The target is a YlbF family regulator.

Target sequence: MVEDTARRLAEELIKSEYAQKLIAAKKAYDEDLEAQNMVQEYIDMQNKFQNRLATEDVSEEEKDKFYNDINDLNNTIKARESSGGLYRSESDFNEYMQSVYGIISTAVQNAIVPDGGCSGSCSSCGGCH

Starting binder: QSMSLMFLLSVPQLVKLADEAGISPEEAAEIVEAIEEEVESRPHTSEQIEELIEAAVEAARRR

Co-folded model of the target and the binder:
């Protein structure tokens, strides 16, 4: 019963505009080898630099150059339609999922906690003082 | 294995903040793993990942 309702909820979530945008973005990213190559270059740059930090004395100037270079690549990845779309649609879908979980959590907590003034731990509620 | 793009793109900022706080590369790697596990366990926005990173680095700094 509850499990069947949960499956139906998942079907509706998949139909949502948020899920459809994320699905399309993942497909677009999977078809964009240049975007994937930039992400791999990003990973390689980060790993190489972390190894240098662990094994060498790296000057502040070299650290600043690395962080500027990887930030520029980060921005390029986010600006590209496929990878940027994936980045943003992941975040938007997760925000949507949080709102759905919040509806469930609030309804259940309201039924369990007879006095809704402090619905969670008192330490998490501003009215507990 | 499929680390989300949101988390992947936040790792250099984490490493930068940890380095500025005097946190060792080994401890920074432990923080990366801990945050990755949290991000995998439930949905987070990009802003929430940034907040997790800042909190984790500050907690390690205070040790």
């Amino acid at each position: 019963m509850v499990e069947d309702t949960a499956r139906r909820l998942a079907e509706e979530l998949i139909k949502s505009e948020y899920a459809q945008k994320l699905i399309a973005a993942k497909k677009a990213y999977d078809e964009d080898l240049e975007a994937q190559n930039m992400v791999q270059e990003y990973i390689d740059m980060q790993n190489k630099f972390q190894n240098r930090l662990a094994t060498e004395d790296v000057s502040e100037e070299e650290k600043d150059k690395f962080y500027n270079d990887i930030n520029d690549l980060n921005n390029t990845i986010k600006a590209r339609e496929s990878s940027g779309g994936l980045y943003r649609s992941e975040s938007d879908f997760n925000e949507y999922m949080q709102s759905v979980y919040g509806i469930i959590s609030t309804a259940v907590q309201n039924a369990i906690v007879p006095d809704g003034g402090c619905s969670g731990s008192c330490s998490s509620c501003g009215g507990c003082h | 294995q499929s680390m989300s793009l949101m988390f992947l793109l936040s790792v250099p900022q984490l490493v930068k903040l940890a380095d500025e706080a005097g946190i060792s590369p080994e401890e920074a790697a432990e923080i990366v793993e801990a945050i990755e596990e949290e991000v995998e366990s439930r949905p987070h926005t990009s802003e929430q990942i940034e907040e997790l990173i800042e909190a984790a680095v500050e907690a390690a700094r205070r040790r």

Every structure and every effect on binding described here is a computer prediction, not a measurement.

## Trial 1: Met6 and Val15

What do p.Met6Ile and p.Val15Gln do in the binder's first helix? Together they outperform the start in silico and become the running best. Ile6 stays against target Tyr87 and Ser91 and adds a backbone hydrogen bond with Glu90. The longer Gln15 leaves target Gln50 for Leu53 and Tyr67, forming a backbone hydrogen bond with the latter. Either change could account for the gain.

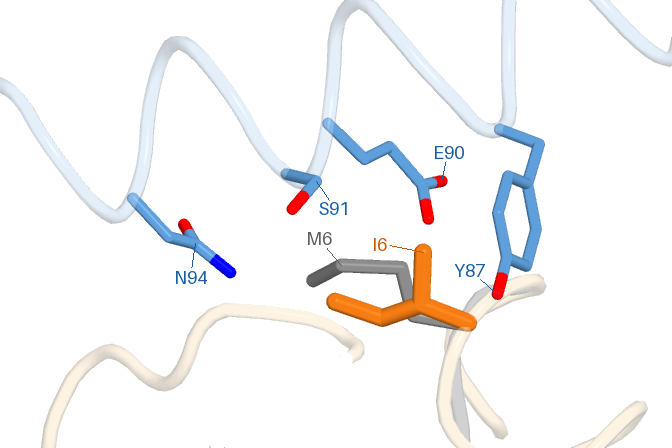
The p.Met6Ile change beside target Tyr87, Glu90, Ser91 and Asn94, with the old side chain gray, the new orange and target residues blue. These views use one predicted model apiece and draw its polar contacts as dashes; the text counts only contacts that most of the models share.

## Trial 2: Leu5 and Leu9

How does trimming the first helix's side chains with p.Leu5Val and p.Leu9Ala fare? It is predicted to be strongly deleterious. Leu5 normally nestles among target Val39, Leu86 and Tyr87, and Leu9 among target Tyr42, Ile77, Lys78 and Tyr87. The variant cannot be placed reliably, but smaller side chains probably underfill these largely hydrophobic sites.

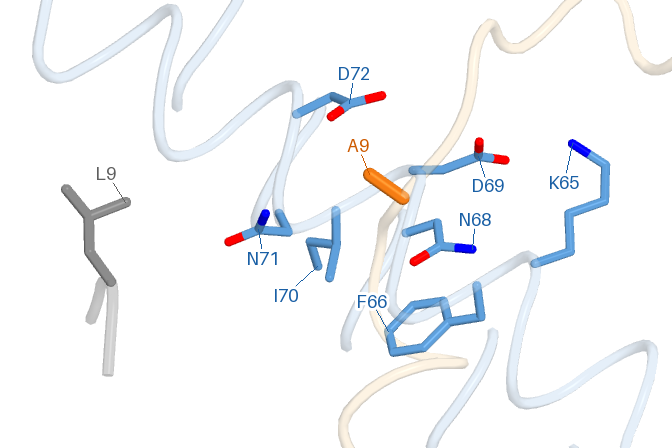
The p.Leu9Ala change, overlaid on the earlier pose, near target Phe66, Ile70 and Asn71.

## Trial 3: Leu5 and Pro25

What about p.Leu5Lys with p.Pro25His in the second helix? This pair underperforms the running best badly in silico and has no dependable pose. Lysine may bring charge into Leu5's hydrophobic surroundings, while histidine may spoil Pro25's fit against target Leu53 and Ala54.

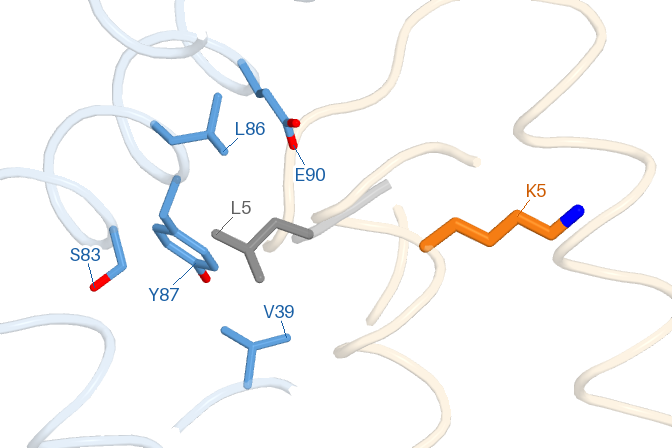
The p.Leu5Lys change, overlaid on the earlier pose, near target Val39, Leu86 and Tyr87.

## Trial 4: Ile6 and His44

What follows from p.Ile6Gln and the loop change p.His44Leu? The combination is predicted to be deleterious. Gln6 adds hydrogen bonds to target Ser91 and Asn94, and Leu44 preserves histidine's backbone bond with Asn94. However, binder Gln15 loses target Tyr67 and binder Ser46 loses target Tyr87, which may outweigh the new bonds.

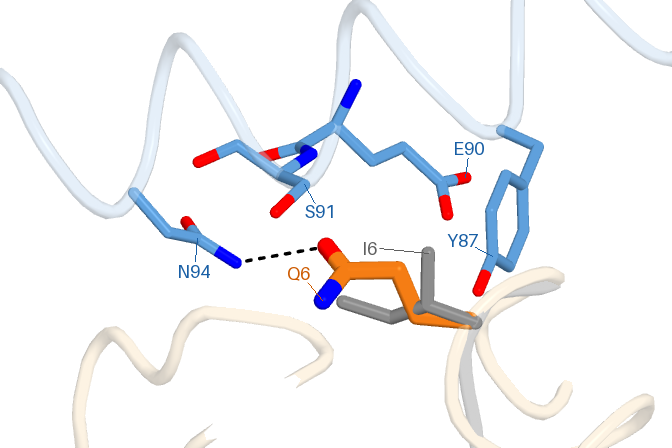
The p.Ile6Gln change beside target Tyr87, Glu90, Ser91 and Asn94.

## Trial 5: Leu9 and Val11

Does exchanging two first-helix side chains, p.Leu9Val and p.Val11Leu, matter? In silico, the exchange underperforms by a wide margin. Val9 retains backbone bonds with target Tyr42 and Asn74 but loses packing against Tyr42 and Ile77. Leu11 meets target Gln46 just as valine does, so the shortened residue 9 is the likelier cause.

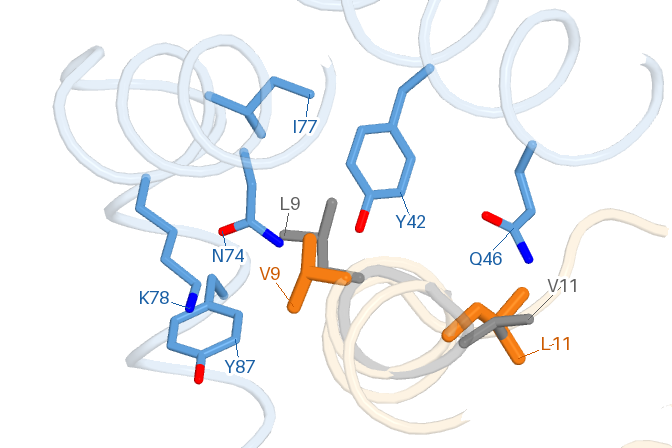
The p.Leu9Val and p.Val11Leu changes near target Tyr42, Gln46, Ile77 and Tyr87.

## Trial 6: Asp19 and Gln48

How do p.Asp19Glu in the first helix and p.Gln48Arg in the third compare with the running best? They underperform in silico. Glu19 keeps the hydrogen bond to target Tyr67 and gains a salt bridge with Lys63, but approaches the negative Glu60. Arg48 gives up the bond to target Gln98, and binder Gln15 loses Tyr67. The salt bridge apparently cannot cover these costs.

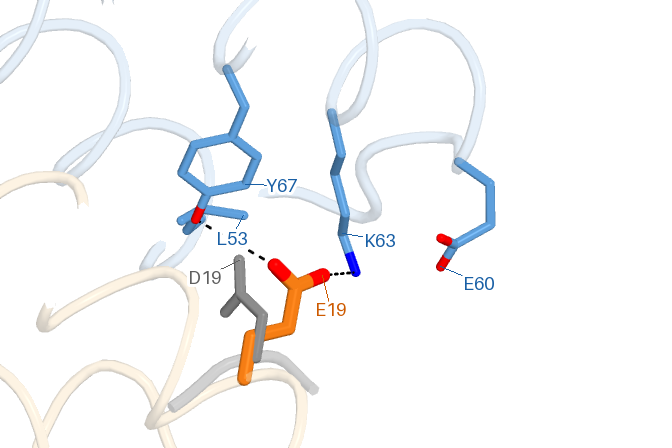
The p.Asp19Glu change near target Glu60, Lys63 and Tyr67.

## Trial 7: Lys16 and Thr45

What happens when p.Lys16Ile and p.Thr45Val make two polar positions hydrophobic? The effect is predicted to be highly deleterious. In the running best, first-helix Lys16 lies against target Tyr67 and loop Thr45 against target Glu95. Polarity may matter there, but without a trustworthy pose the cause remains open.

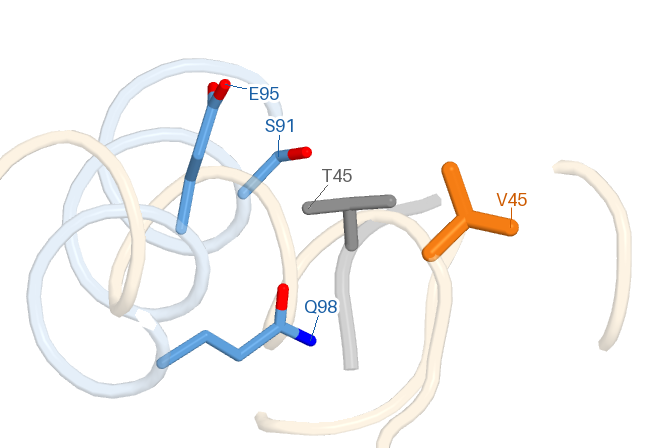
The p.Thr45Val change, overlaid on the earlier pose, near target Ser91, Glu95 and Gln98.

## Trial 8: Leu9 and Pro12

And if p.Leu9Val comes with p.Pro12Leu, one helical turn along? The design greatly underperforms in silico. Leu12 keeps proline's contacts with target Tyr42 and Ile70, trading Gln46 for Tyr67, Asn71 and Asn74. Val9 again loses packing against target Tyr42 and Ile77, suggesting that nearby bulk cannot replace leucine's reach.

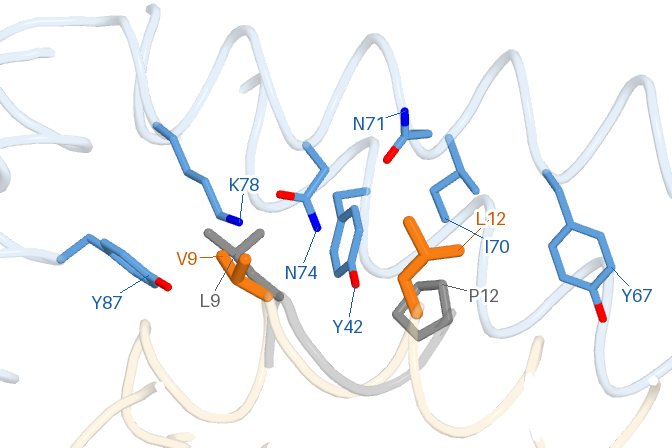
The p.Leu9Val and p.Pro12Leu changes near target Tyr42, Tyr67, Ile70 and Asn74.

## Trial 9: Leu9 and Pro25

What do the charges of p.Leu9Glu and p.Pro25Lys bring? They are predicted to be severely deleterious, and the binder's placement becomes uncertain. Burying glutamate beside target Tyr42 and Ile77 is probably costly despite nearby Lys78, and lysine may suit target Leu53 and Ala54 less than proline does.

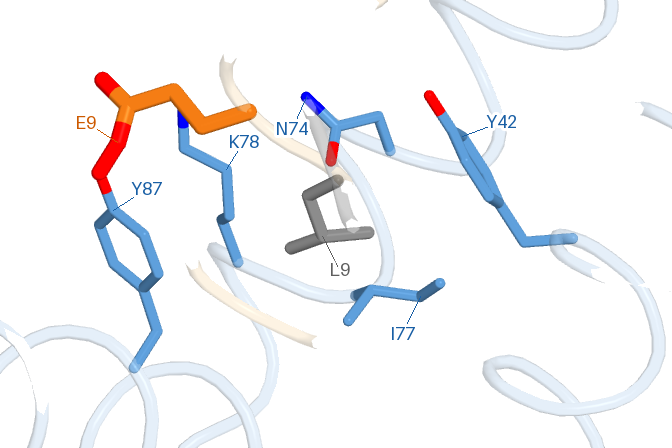
The p.Leu9Glu change near target Tyr42, Ile77, Lys78 and Tyr87.

## Trial 10: Ile6 and Ser46

Where does the reversion p.Ile6Met lead, alongside p.Ser46Asn in the third helix? The pair is predicted to be roughly neutral and is not kept. Met6 covers much the same surface as isoleucine. Asn46 replaces serine's packing and backbone bond with hydrogen bonds to target Tyr87 and Ser91, while binder Gln15 loses its bond with target Tyr67. Gains and losses may cancel.

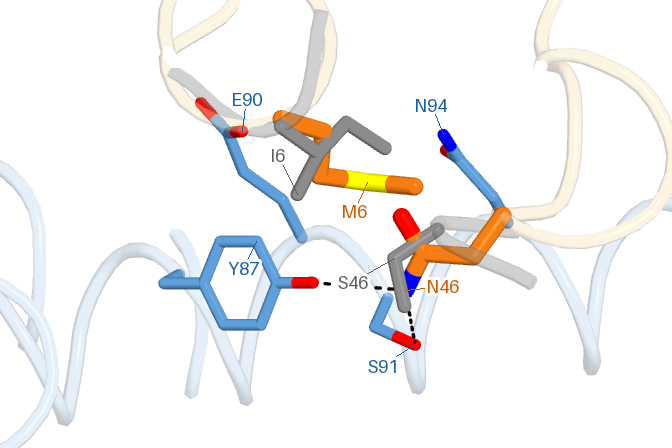
The p.Ile6Met and p.Ser46Asn changes beside target Tyr87, Glu90 and Ser91.

## Trial 11: Leu5 and Pro12

How does the first helix respond to p.Leu5Glu and p.Pro12Lys? The variant underperforms sharply in silico, with no reliable arrangement on the target. Glu5 would face hydrophobic residues and the target's negative Glu90, while Lys12 would replace a compact ring against target Tyr42, Gln46 and Ile70. Either could be a mismatch.

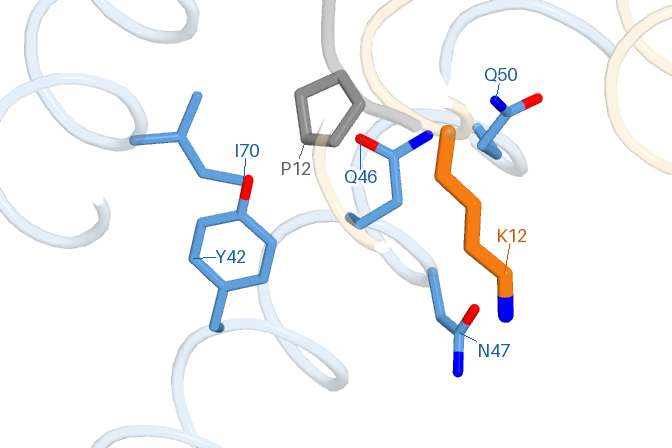
The p.Pro12Lys change, overlaid on the earlier pose, near target Tyr42, Gln46 and Ile70.

## Trial 12: Leu5 and Pro43

What of the polar changes p.Leu5Gln and p.Pro43His? They are predicted to be very deleterious, leaving the pose unresolved. Even uncharged glutamine may be too polar for target Val39 and Leu86. Histidine could also disturb the loop, where rigid Pro43 rests against target Asn94, Met97 and Tyr101.

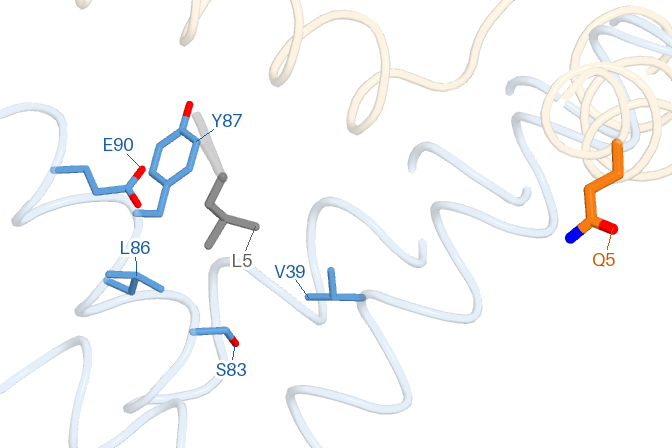
The p.Leu5Gln change, overlaid on the earlier pose, near target Val39, Leu86 and Tyr87.

## Trial 13: Leu5 and Gln48

What results from p.Leu5Gly with p.Gln48Glu? This design underperforms heavily in silico and cannot be positioned with confidence. Glycine removes Leu5's hydrophobic side chain and may loosen the helix. Glu48 adds charge where glutamine bonds to target Gln98, though its share of the effect is unknown.

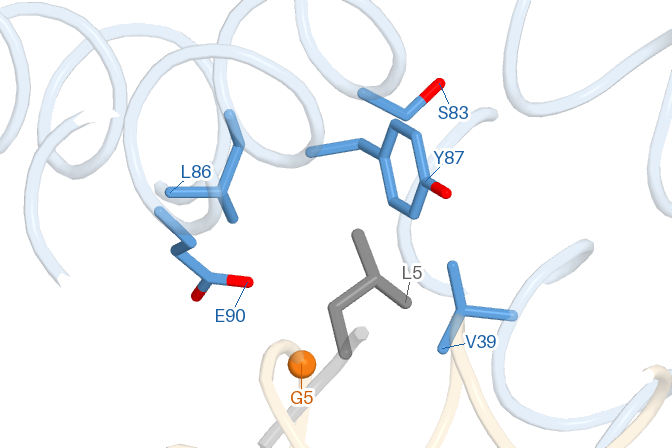
The p.Leu5Gly change near target Val39, Leu86 and Tyr87.

## Trial 14: Leu8 and Asp19

How do added bulk and reversed charge, p.Leu8Trp and p.Asp19Lys, play out in the first helix? They are predicted to be strongly deleterious. Trp8 keeps leucine's contact with target Ile43, and Lys19 trades a hydrogen bond to target Tyr67 for salt bridges with Glu60 and Asp64. Yet binder Leu5 and Gln15 lose their backbone bonds with target Glu90 and Tyr67, respectively, so the helix may sit less well.

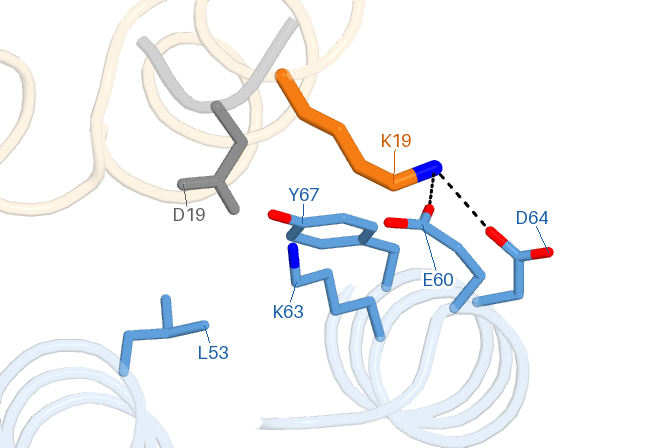
The p.Asp19Lys change near target Glu60, Lys63, Asp64 and Tyr67.

## Trial 15: Ser4 and Ile6

What do the rings of p.Ser4His and p.Ile6Tyr do around the start of the first helix? They underperform in silico. His4, like serine, only grazes the target, and Tyr6 holds target Tyr87 but loses Ser91. Binder Gln15 also parts from target Tyr67, perhaps because the added bulk shifts the helix.

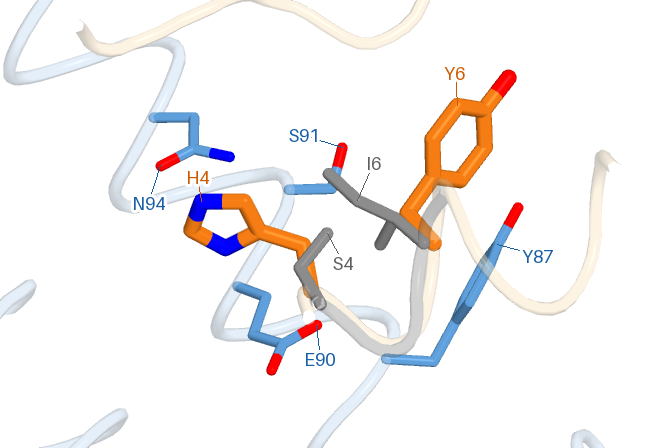
The p.Ile6Tyr and p.Ser4His changes beside target Tyr87, Glu90, Ser91 and Asn94.

## Trial 16: Leu8 and Ser46

What about p.Leu8Gln with p.Ser46Ala? The pair is predicted to be beneficial and joins the running best. Gln8 still touches target Ile43, and Ala46 retains serine's contacts with target Tyr87 and Ser91, so contacts do not explain the gain. Alanine may stabilize the third helix, or glutamine may suit a partly exposed position.

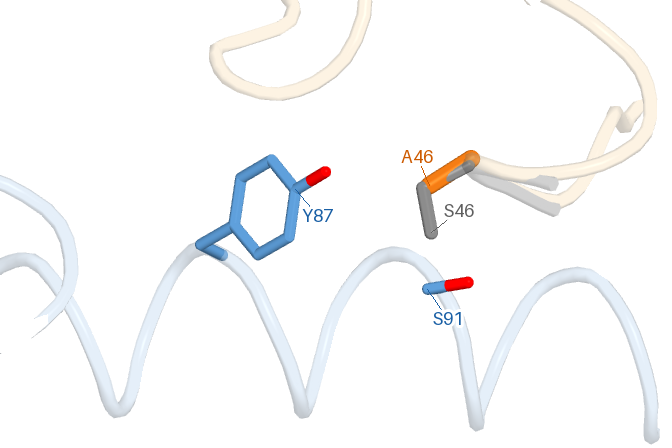
The p.Ser46Ala change beside target Tyr87 and Ser91.

## Trial 17: Lys16 and Glu20

How does moving a positive charge along the first helix, through p.Lys16Met and p.Glu20Lys, fare? It underperforms the new running best in silico. Met16 keeps target Tyr67, and neither residue at position 20 engages the target steadily. Binder Gln8 and Gln15 lose target Ile43 and Leu53, respectively, suggesting an indirect effect.

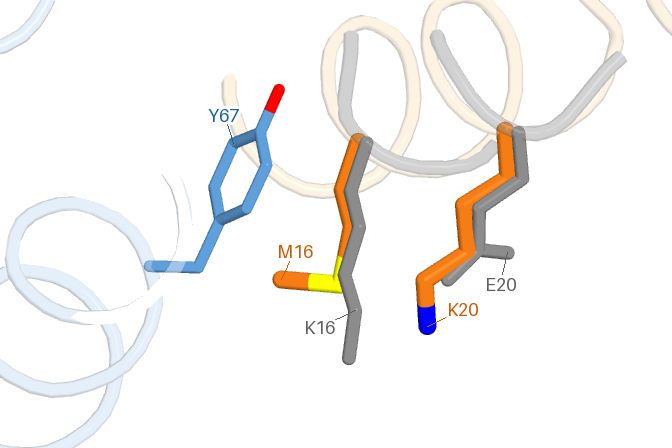
The p.Lys16Met and p.Glu20Lys changes with target Tyr67.

## Trial 18: Asp19 and His44

What comes of p.Asp19Ala and p.His44Tyr? Together they are predicted to be deleterious. Ala19 cannot make aspartate's hydrogen bond to target Tyr67, while Tyr44 simply preserves the loop's backbone bond with target Asn94. The missing bond may be responsible, along with contacts lost by binder Gln8 and Gln15.

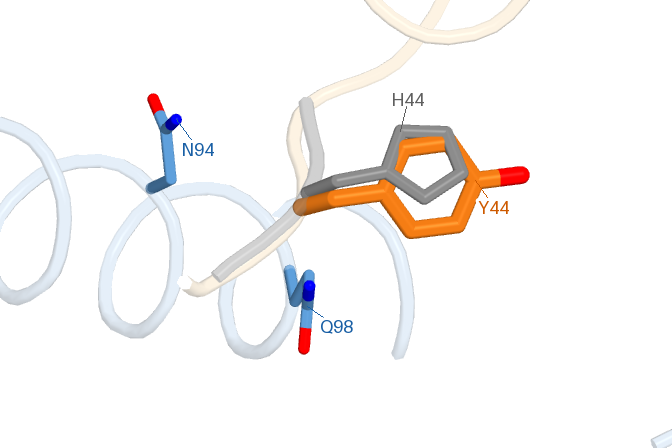
The p.His44Tyr change near target Asn94 and Gln98.

## What this target wants

The overall best design comes from trial 16 and carries p.Met6Ile, p.Leu8Gln, p.Val15Gln and p.Ser46Ala. It far outperforms the start in silico, with a confidently predicted interface.

Final binder: QSMSLIFQLSVPQLQKLADEAGISPEEAAEIVEAIEEEVESRPHTAEQIEELIEAAVEAARRR

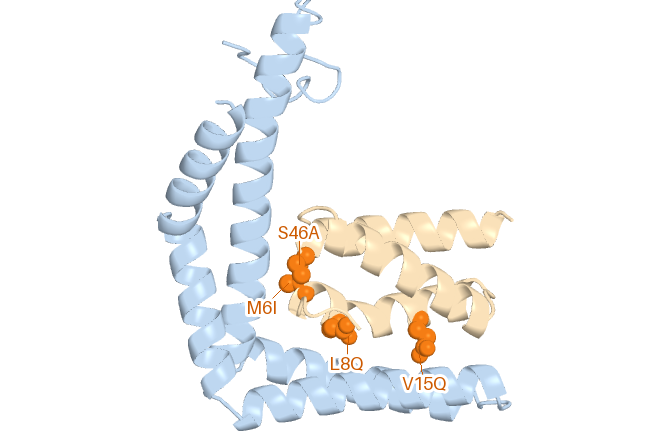
The final complex, with the target pale blue, the binder pale orange and side chains that differ from the start as orange spheres.

Because the changes come in pairs, preferences at single positions are inferences. The predictions most consistently favor leucine at binder positions 5 and 9, filling the target's hydrophobic sites around Val39, Leu86 and Tyr87 and around Tyr42 and Ile77. They also favor keeping compact prolines at 12, 25 and 43.

Around this core, they favor isoleucine or perhaps methionine at 6, glutamine at 8 with alanine at 46, and polar Gln15, Lys16 and Asp19 beside target Tyr67. Binder Thr45 and Gln48 appear worth keeping against target Glu95 and Gln98. The predictions disfavor smaller, polar or charged residues at 5, smaller or charged ones at 9, and new bulk or salt bridges that come at the expense of existing contacts.